Q: The target is an ATP-cone domain-containing protein from the Patescibacteria group: MYKVEKKDGTLEDFDRGKIINGAARAGASPEEAEKIADAIETWLPTAAKDNVVNSMVIRTKGLEVFRSLNPEAAAKFESYKKPEA

The starting antibody Fv, with heavy (HC) and light (LC) chains each numbered sequentially, is: VH: DVQLQESGPSLVKPSQTLSLTCSVTGDSIRDFSWSWIRKFPGNRLEYMGFVNFEGESYYNPSLKSRISITRDTSKNQYYLDLNSVTTEDTATYYCANRMLRYWGQGTLVTVSA VL: DIVLTQSPATLSVTPGNSVSLSCRASQSVSDKLHWYQQKSHESPRLLIKYASERESGIPSRFSGSGSGTDFTLSINSVETEDFGMYFCQQSQSHPLTFGGGTKLEIK

Backbone model:
Amino acid sequence: MYKVEKKDGTLEDFDRGKIINGAARAGASPEEAEKIADAIETWLPTAAKDNVVNSMVIRTKGLEVFRSLNPEAAAKFESYKKPEA
Amino acid sequence: DVQLQESGPSLVKPSQTLSLTCSVTGDSIRDFSWSWIRKFPGNRLEYMGFVNFEGESYYNPSLKSRISITRDTSKNQYYLDLNSVTTEDTATYYCANRMLRYWGQGTLVTVSA
Amino acid sequence: DIVLTQSPATLSVTPGNSVSLSCRASQSVSDKLHWYQQKSHESPRLLIKYASERESGIPSRFSGSGSGTDFTLSINSVETEDFGMYFCQQSQSHPLTFGGGTKLEIK
Repeated sequence: MYKVEKKDGTLEDFDRGKIINGAARAGASPEEAEKIADAIETWLPTAAKDNVVNSMVIRTKGLEVFRSLNPEAAAKFESYKKPEA
Repeated sequence: DVQLQESGPSLVKPSQTLSLTCSVTGDSIRDFSWSWIRKFPGNRLEYMGFVNFEGESYYNPSLKSRISITRDTSKNQYYLDLNSVTTEDTATYYCANRMLRYWGQGTLVTVSA
Repeated sequence: DIVLTQSPATLSVTPGNSVSLSCRASQSVSDKLHWYQQKSHESPRLLIKYASERESGIPSRFSGSGSGTDFTLSINSVETEDFGMYFCQQSQSHPLTFGGGTKLEIK
């Protein structure tokens, strides 16, 4: 199970639902939100060390995928303070 | 394979600043968090704090304004500064990753007049 | 700060026998309790993470159990290389804290 390291050092379980909810709030369609979450999950094994990945790297990856799918919603997401998974 | 090595003086006088370096090899420090821990005579361990993957530092409240932990990603090193030391700061100092899985060998620092 | 109380302070055992070491937390740490071994002049070595997960390379004679406030490290059939200090450590809240340790020594 992958863990997400937050800036303050706390570890949380990776939760694809947080990614989906954050994308939806920014205006992503349900299909787009699922694709973003899928891309992050597929990529996690390459980014994690000891099953831990930091929240900044997840956000960067998510935003990259979001921009390719829905630039307008991604811009809203980027201006919006936090969706960190 | 990640390896950590502490370096710095083994003797520091009271009221001075204790400064240590942790050199990390085998991986970049940039995307991870890095800790300092000390072990007092009598086997008591104290977590001192860490510097996170954005260079922000979090400290044990017991050390508050006396402690600074910083990093230099270009040298792959991170640092401990402990100000205004007393003999109670005599301890073996360890660097370690945030998850406390990889540890340096430790360096004994004695605070004595 | 979360206080971790380890007992006994010293545990004398004949090689081949089994032992259990206790760690009690002053408040719940969920499963975020980890066990370390430290031999003389060595750095701490992670044995068990998240109460019961054995670290890679740790012999199967080491096991951990518990959750919340009461945790146990068990060493089945102690070997001569097992003597040394054992510490528990919690990662539920900052600052991270360690127990006072249990010294495992030859009887």

A: Every structure and outcome here is a prediction, and none comes from measurement.

Q: What happens with HC F53H and R101K?

A: The mutant ranks worse than the start. The mutations lie in CDR-H2 and CDR-H3, but neither sequence docks convincingly, so contacts cannot explain the drop.

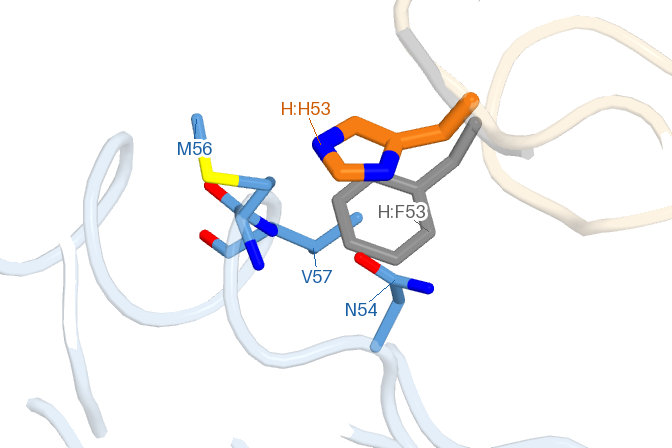
HC F53H is shown with the old binder overlaid on the new pose, the old side chain gray, the new one orange, and target N54, M56 and V57 blue. These views use one predicted model apiece and draw its polar contacts as dashes; the text counts only contacts that most of the models share.

Q: What about HC D31S, in CDR-H1?

A: It is predicted to be harmful. Serine removes a negative charge, but with the binding mode still uncertain, there is no contact to blame.

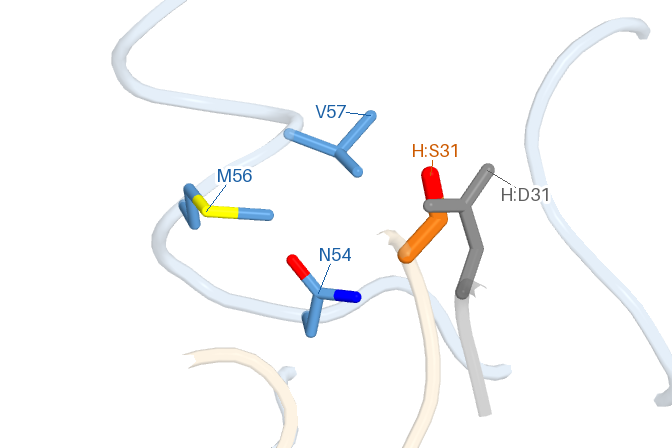
HC D31S appears with target N54, M56 and V57.

Q: How do HC F53V and Y58H fare?

A: They rank worse, so the start remains the parent sequence. Both shrink aromatic side chains in CDR-H2, and again no reliable complex emerges.

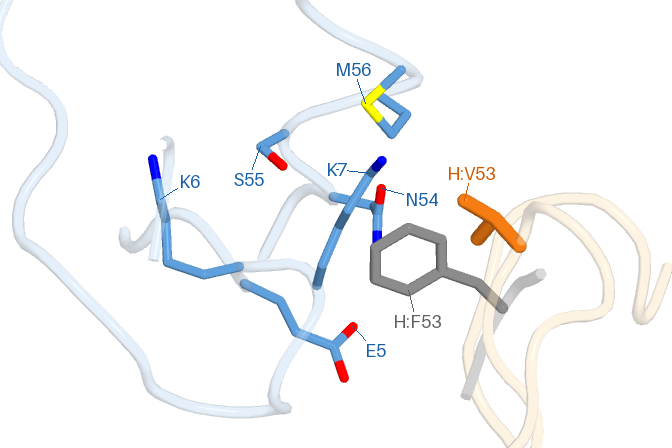
HC F53V is drawn with target E5 to K7 and N54 to M56.

Q: And LC H94S, in CDR-L3?

A: This mutant ranks better and becomes the parent sequence. The antibody now has a credible placement, although the serine makes no consistent contact with the target. A smaller side chain may simply leave room for docking.

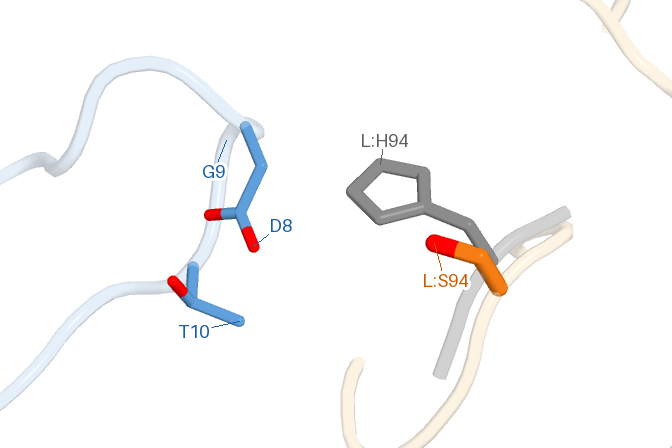
LC H94S is shown with target D8, G9 and T10.

Q: What do HC F53I and Y58W do?

A: Predicted binding is far weaker. In the parent sequence, HC F53 lies against target E5, K6, K7, N54 and M56, while HC Y58 rests on target K7 and D8 and hydrogen-bonds to the K7 backbone. The mutant has no dependable pose. Isoleucine lacks the flat ring and tryptophan is bulkier than tyrosine, so either could be responsible.

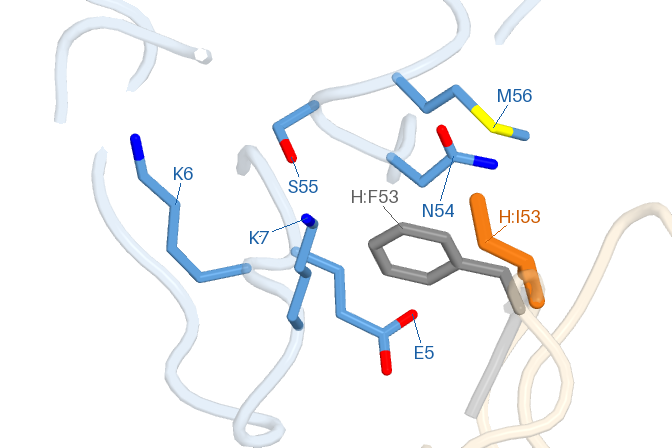
HC F53I is overlaid on the parent sequence's pose, with target E5 to K7 and N54 to M56.

Q: How about HC F50T with Y58D?

A: The pair ranks far worse. HC F50, in CDR-H2, covers target D8 and G9, and with both rings gone the docking becomes uncertain. Lost packing is a plausible cause, and the new aspartate might also repel target D8.

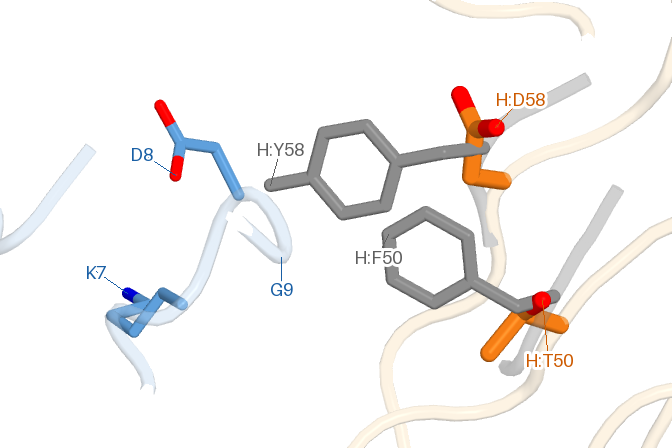
HC F50T and Y58D appear with target K7, D8 and G9.

Q: What comes of HC E54L and R101K?

A: They are expected to help, and both enter the parent sequence. At HC 54 in CDR-H2, leucine gives up glutamate's salt bridge to target K7 but still packs against target K7 and M56, whose long carbon chains suit it. At HC 101, lysine keeps arginine's packing and salt bridge with target D50. These contacts do not reveal which mutation supplies the gain.

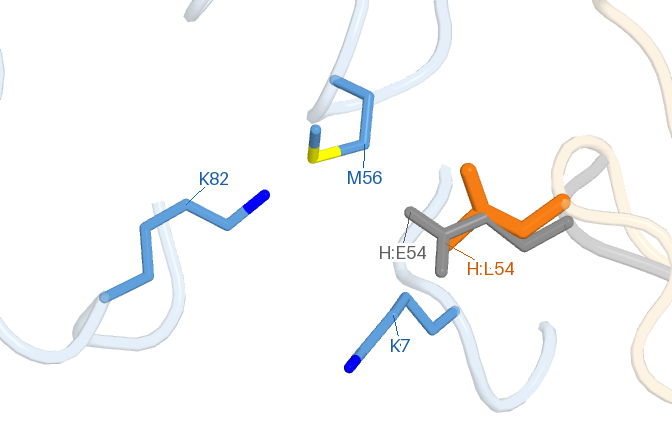
HC E54L is drawn with target K7, M56 and K82.

Q: And HC F53N with LC Y50H?

A: They are predicted to be very harmful. Asparagine replaces the ring spanning the patch around target K7 and M56, and histidine replaces the CDR-L2 tyrosine resting on target K3. The antibody can no longer be placed reliably, perhaps because these smaller polar residues offer less packing surface.

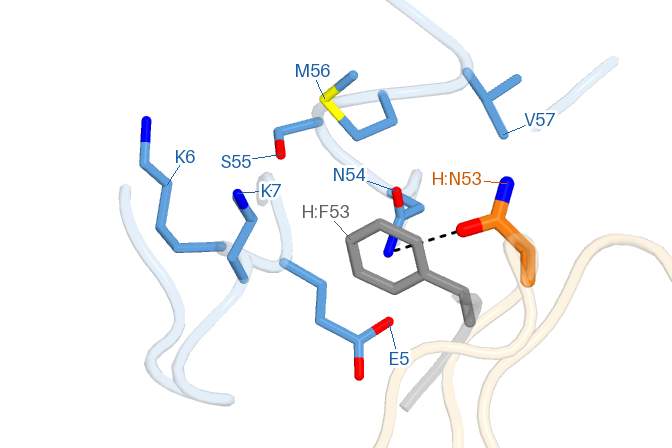
HC F53N is shown with target E5 to K7 and N54 to V57.

Q: What is the effect of HC F32R and F50Y?

A: Predicted binding is much weaker. HC F32, in CDR-H1, leans on target K49, where arginine would bring like charges together. Tyrosine at HC 50 adds a hydroxyl that may crowd target D8 and G9. Both explanations are tentative, since the mutant lacks a trustworthy pose.

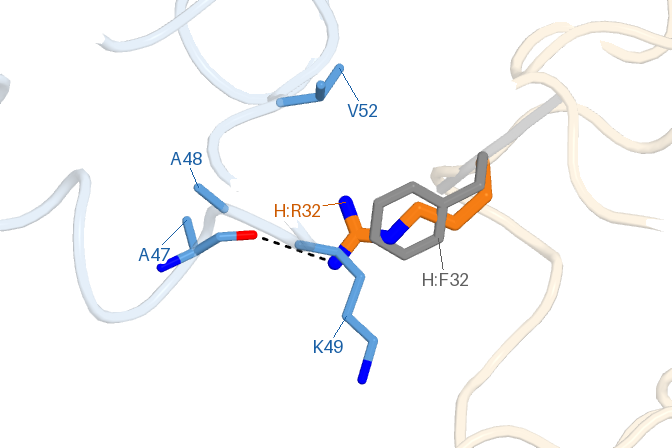
HC F32R appears with target A47, A48, K49 and V52.

Q: What does HC N52R do alone?

A: It ranks far worse. This CDR-H2 asparagine hydrogen-bonds to the backbone of target K7, and the single mutation is enough to leave the docking unresolved. A long, positive arginine probably cannot fit where a short amide meets the backbone beside the target's lysines.

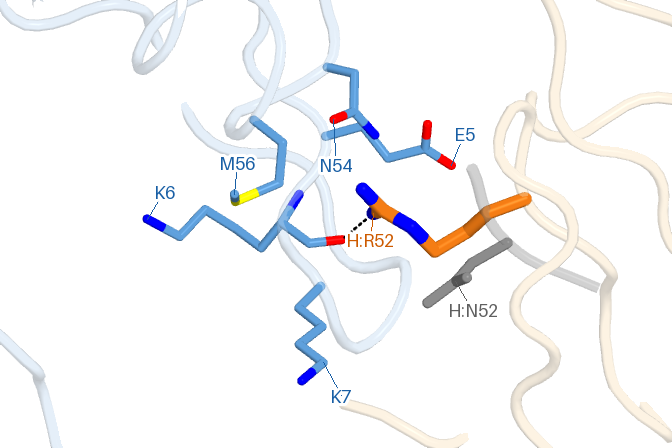
HC N52R is drawn with target E5 to K7, N54 and M56.

Q: How do HC F53Y and Y58R compare?

A: Together they are predicted to be harmless, without displacing the parent sequence. Tyrosine at HC 53 keeps the ring's packing and adds hydrogen bonds to target S55 and the backbone of target E5 and K7. Arginine at HC 58 loses its predecessor's hydrogen bond and only grazes target K7 and D8. A gain and a loss may cancel.

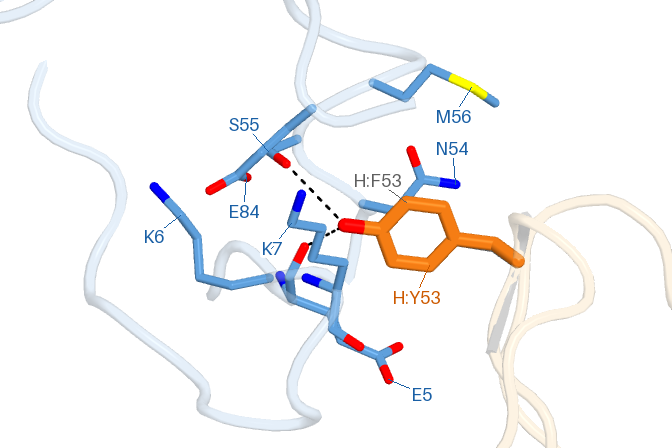
HC F53Y is shown with target E5 to K7, N54 to M56, and E84.

Q: What about HC M99I with LC P95I?

A: Predicted binding is far stronger, and both are carried forward. Direct contacts hardly explain it. In CDR-H3, methionine packs against target L11 and V52, whereas isoleucine only brushes these and target D50. Neither residue at LC 95 touches the target consistently. However, neighboring LC S94 gains a hydrogen bond to the backbone of target D8, so removing the proline may let CDR-L3 settle differently. Neither mutation can be credited alone.

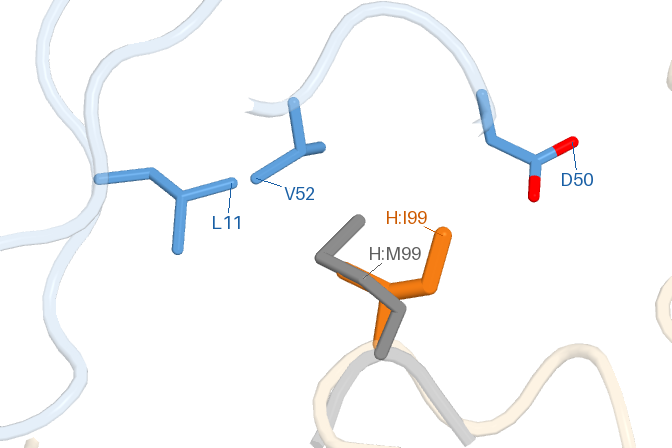
HC M99I appears with target L11, D50 and V52.

Q: What if HC L54E restores the glutamate?

A: The ranking is about the same, and leucine stays. Glutamate regains the salt bridge to target K7 while still lying against target K7 and M56. This hints that HC R101K drove the earlier paired gain, though the surrounding sequence has since changed.

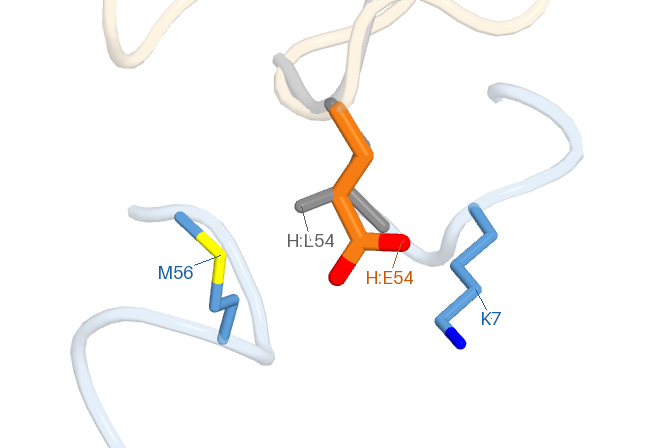
HC L54E is drawn with target K7 and M56.

Q: And HC L54E combined with LC S93K?

A: Predicted binding is essentially unchanged, so neither is kept. The salt bridge to target K7 returns, while HC D31 loses its packing against target V57. At LC 93 in CDR-L3, lysine skims target T10 just as serine does, suggesting a peripheral position.

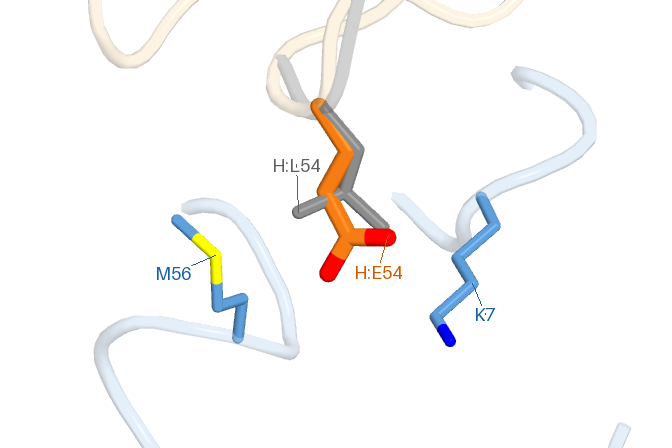
HC L54E is shown in this double mutant with target K7 and M56.

Q: How do HC Y58R and Y102N fare?

A: They rank about level with the parent sequence, which is retained. Arginine packs against target D8 but loses tyrosine's contacts with target K7. In CDR-H3, asparagine trades a hydrogen bond to target D50 for a glancing touch, and HC D31 again stops packing against target V57. These contacts appear dispensable in this combination.

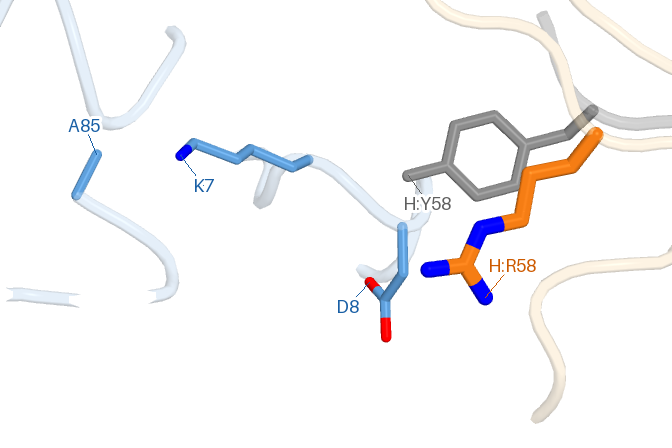
HC Y58R appears with target K7, D8 and A85.

Q: What happens with HC R98L and Y102L?

A: They are expected to hurt. HC R98 lies against target G9 and hydrogen-bonds to its backbone, and HC Y102 bonds to target D50, but neither leucine holds a contact. HC D31 and K101 also lose packing against target V57 and D50, respectively, although HC I99 now settles against target E5, L11 and V52. Since losing HC Y102 is tolerated in the previous mutant, HC R98L is the likelier cause, though leucine at HC 102 could also contribute.

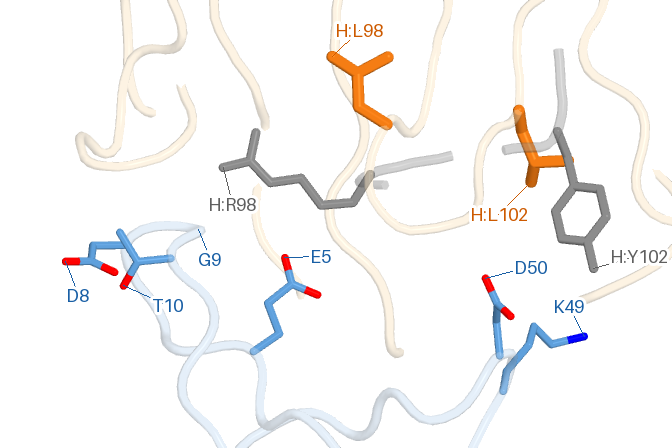
HC R98L and Y102L are drawn with target E5, D8 to T10, K49 and D50.

Q: What about LC Y50Q and S94K?

A: The mutant ranks worse. Glutamine scarcely reaches target K3, where tyrosine packs. Lysine lies against target D8 and forms a salt bridge with it, but loses serine's hydrogen bond to that residue's backbone. The new charge pair apparently does not offset the combined losses.

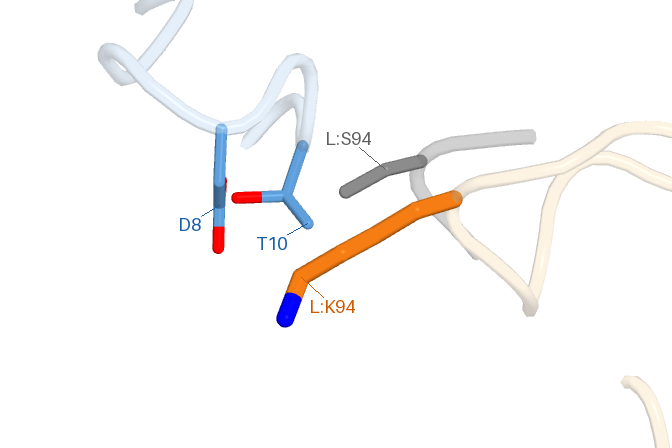
LC S94K is shown with target D8 and T10.

Q: And LC S94I alone?

A: Predicted binding is weaker. Isoleucine packs against target D8, but its side chain cannot hydrogen-bond to the backbone. Since the histidine and lysine versions also trail serine, this site seems to prefer something small and polar.

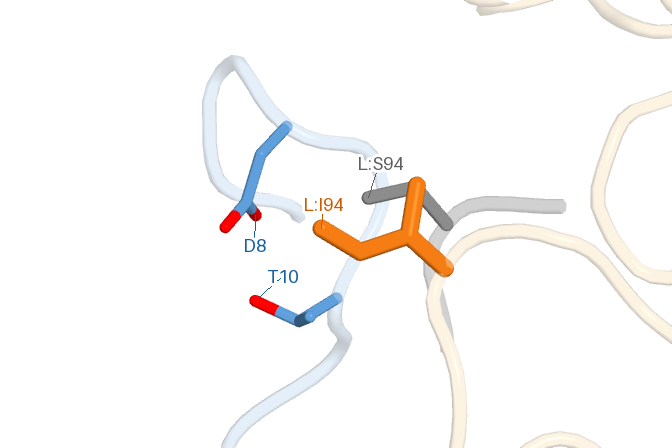
LC S94I appears with target D8 and T10.

Q: Which sequence ranks best overall?

A: It carries HC E54L, M99I and R101K with LC H94S and P95I, ranks far better than the start, and has a confidently predicted interface: VH: DVQLQESGPSLVKPSQTLSLTCSVTGDSIRDFSWSWIRKFPGNRLEYMGFVNFLGESYYNPSLKSRISITRDTSKNQYYLDLNSVTTEDTATYYCANRILKYWGQGTLVTVSA VL: DIVLTQSPATLSVTPGNSVSLSCRASQSVSDKLHWYQQKSHESPRLLIKYASERESGIPSRFSGSGSGTDFTLSINSVETEDFGMYFCQQSQSSILTFGGGTKLEIK

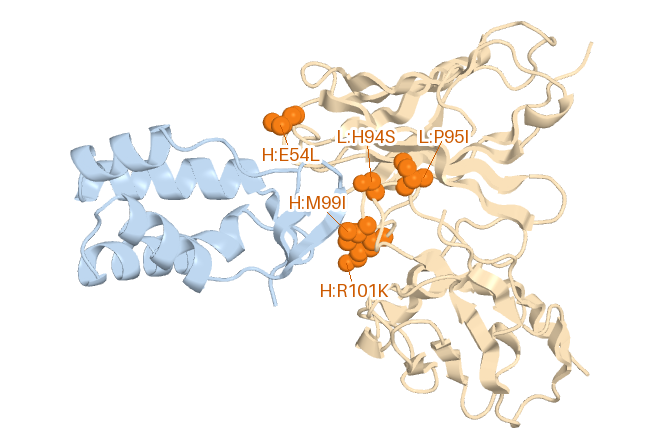
The whole final complex shows the target in pale blue and the binder in pale orange, with side chains that differ from the start as orange spheres.

Q: What does this target want from a binder?

A: The predictions favor aromatic packing and backbone hydrogen bonds around the target's K7 to G9 turn. That means phenylalanine at HC 50, phenylalanine or tyrosine at HC 53, a short amide at HC 52, serine at LC 94 and probably arginine at HC 98. Around these, they favor lysine at HC 101 facing target D50, rings at HC 32 and LC 50 against target K49 and K3, and the isoleucine pair at HC 99 and LC 95. Single mutations support the choices at HC 52 and LC 94, while the others rest on pairs.

HC 54 accepts leucine or glutamate, and HC 58, HC 102 and LC 93 tolerate some substitutions. The predictions argue against bulk at HC 52 or LC 94, and against stripping the rings from HC 50 and 53. An added salt bridge does not by itself promise stronger predicted binding.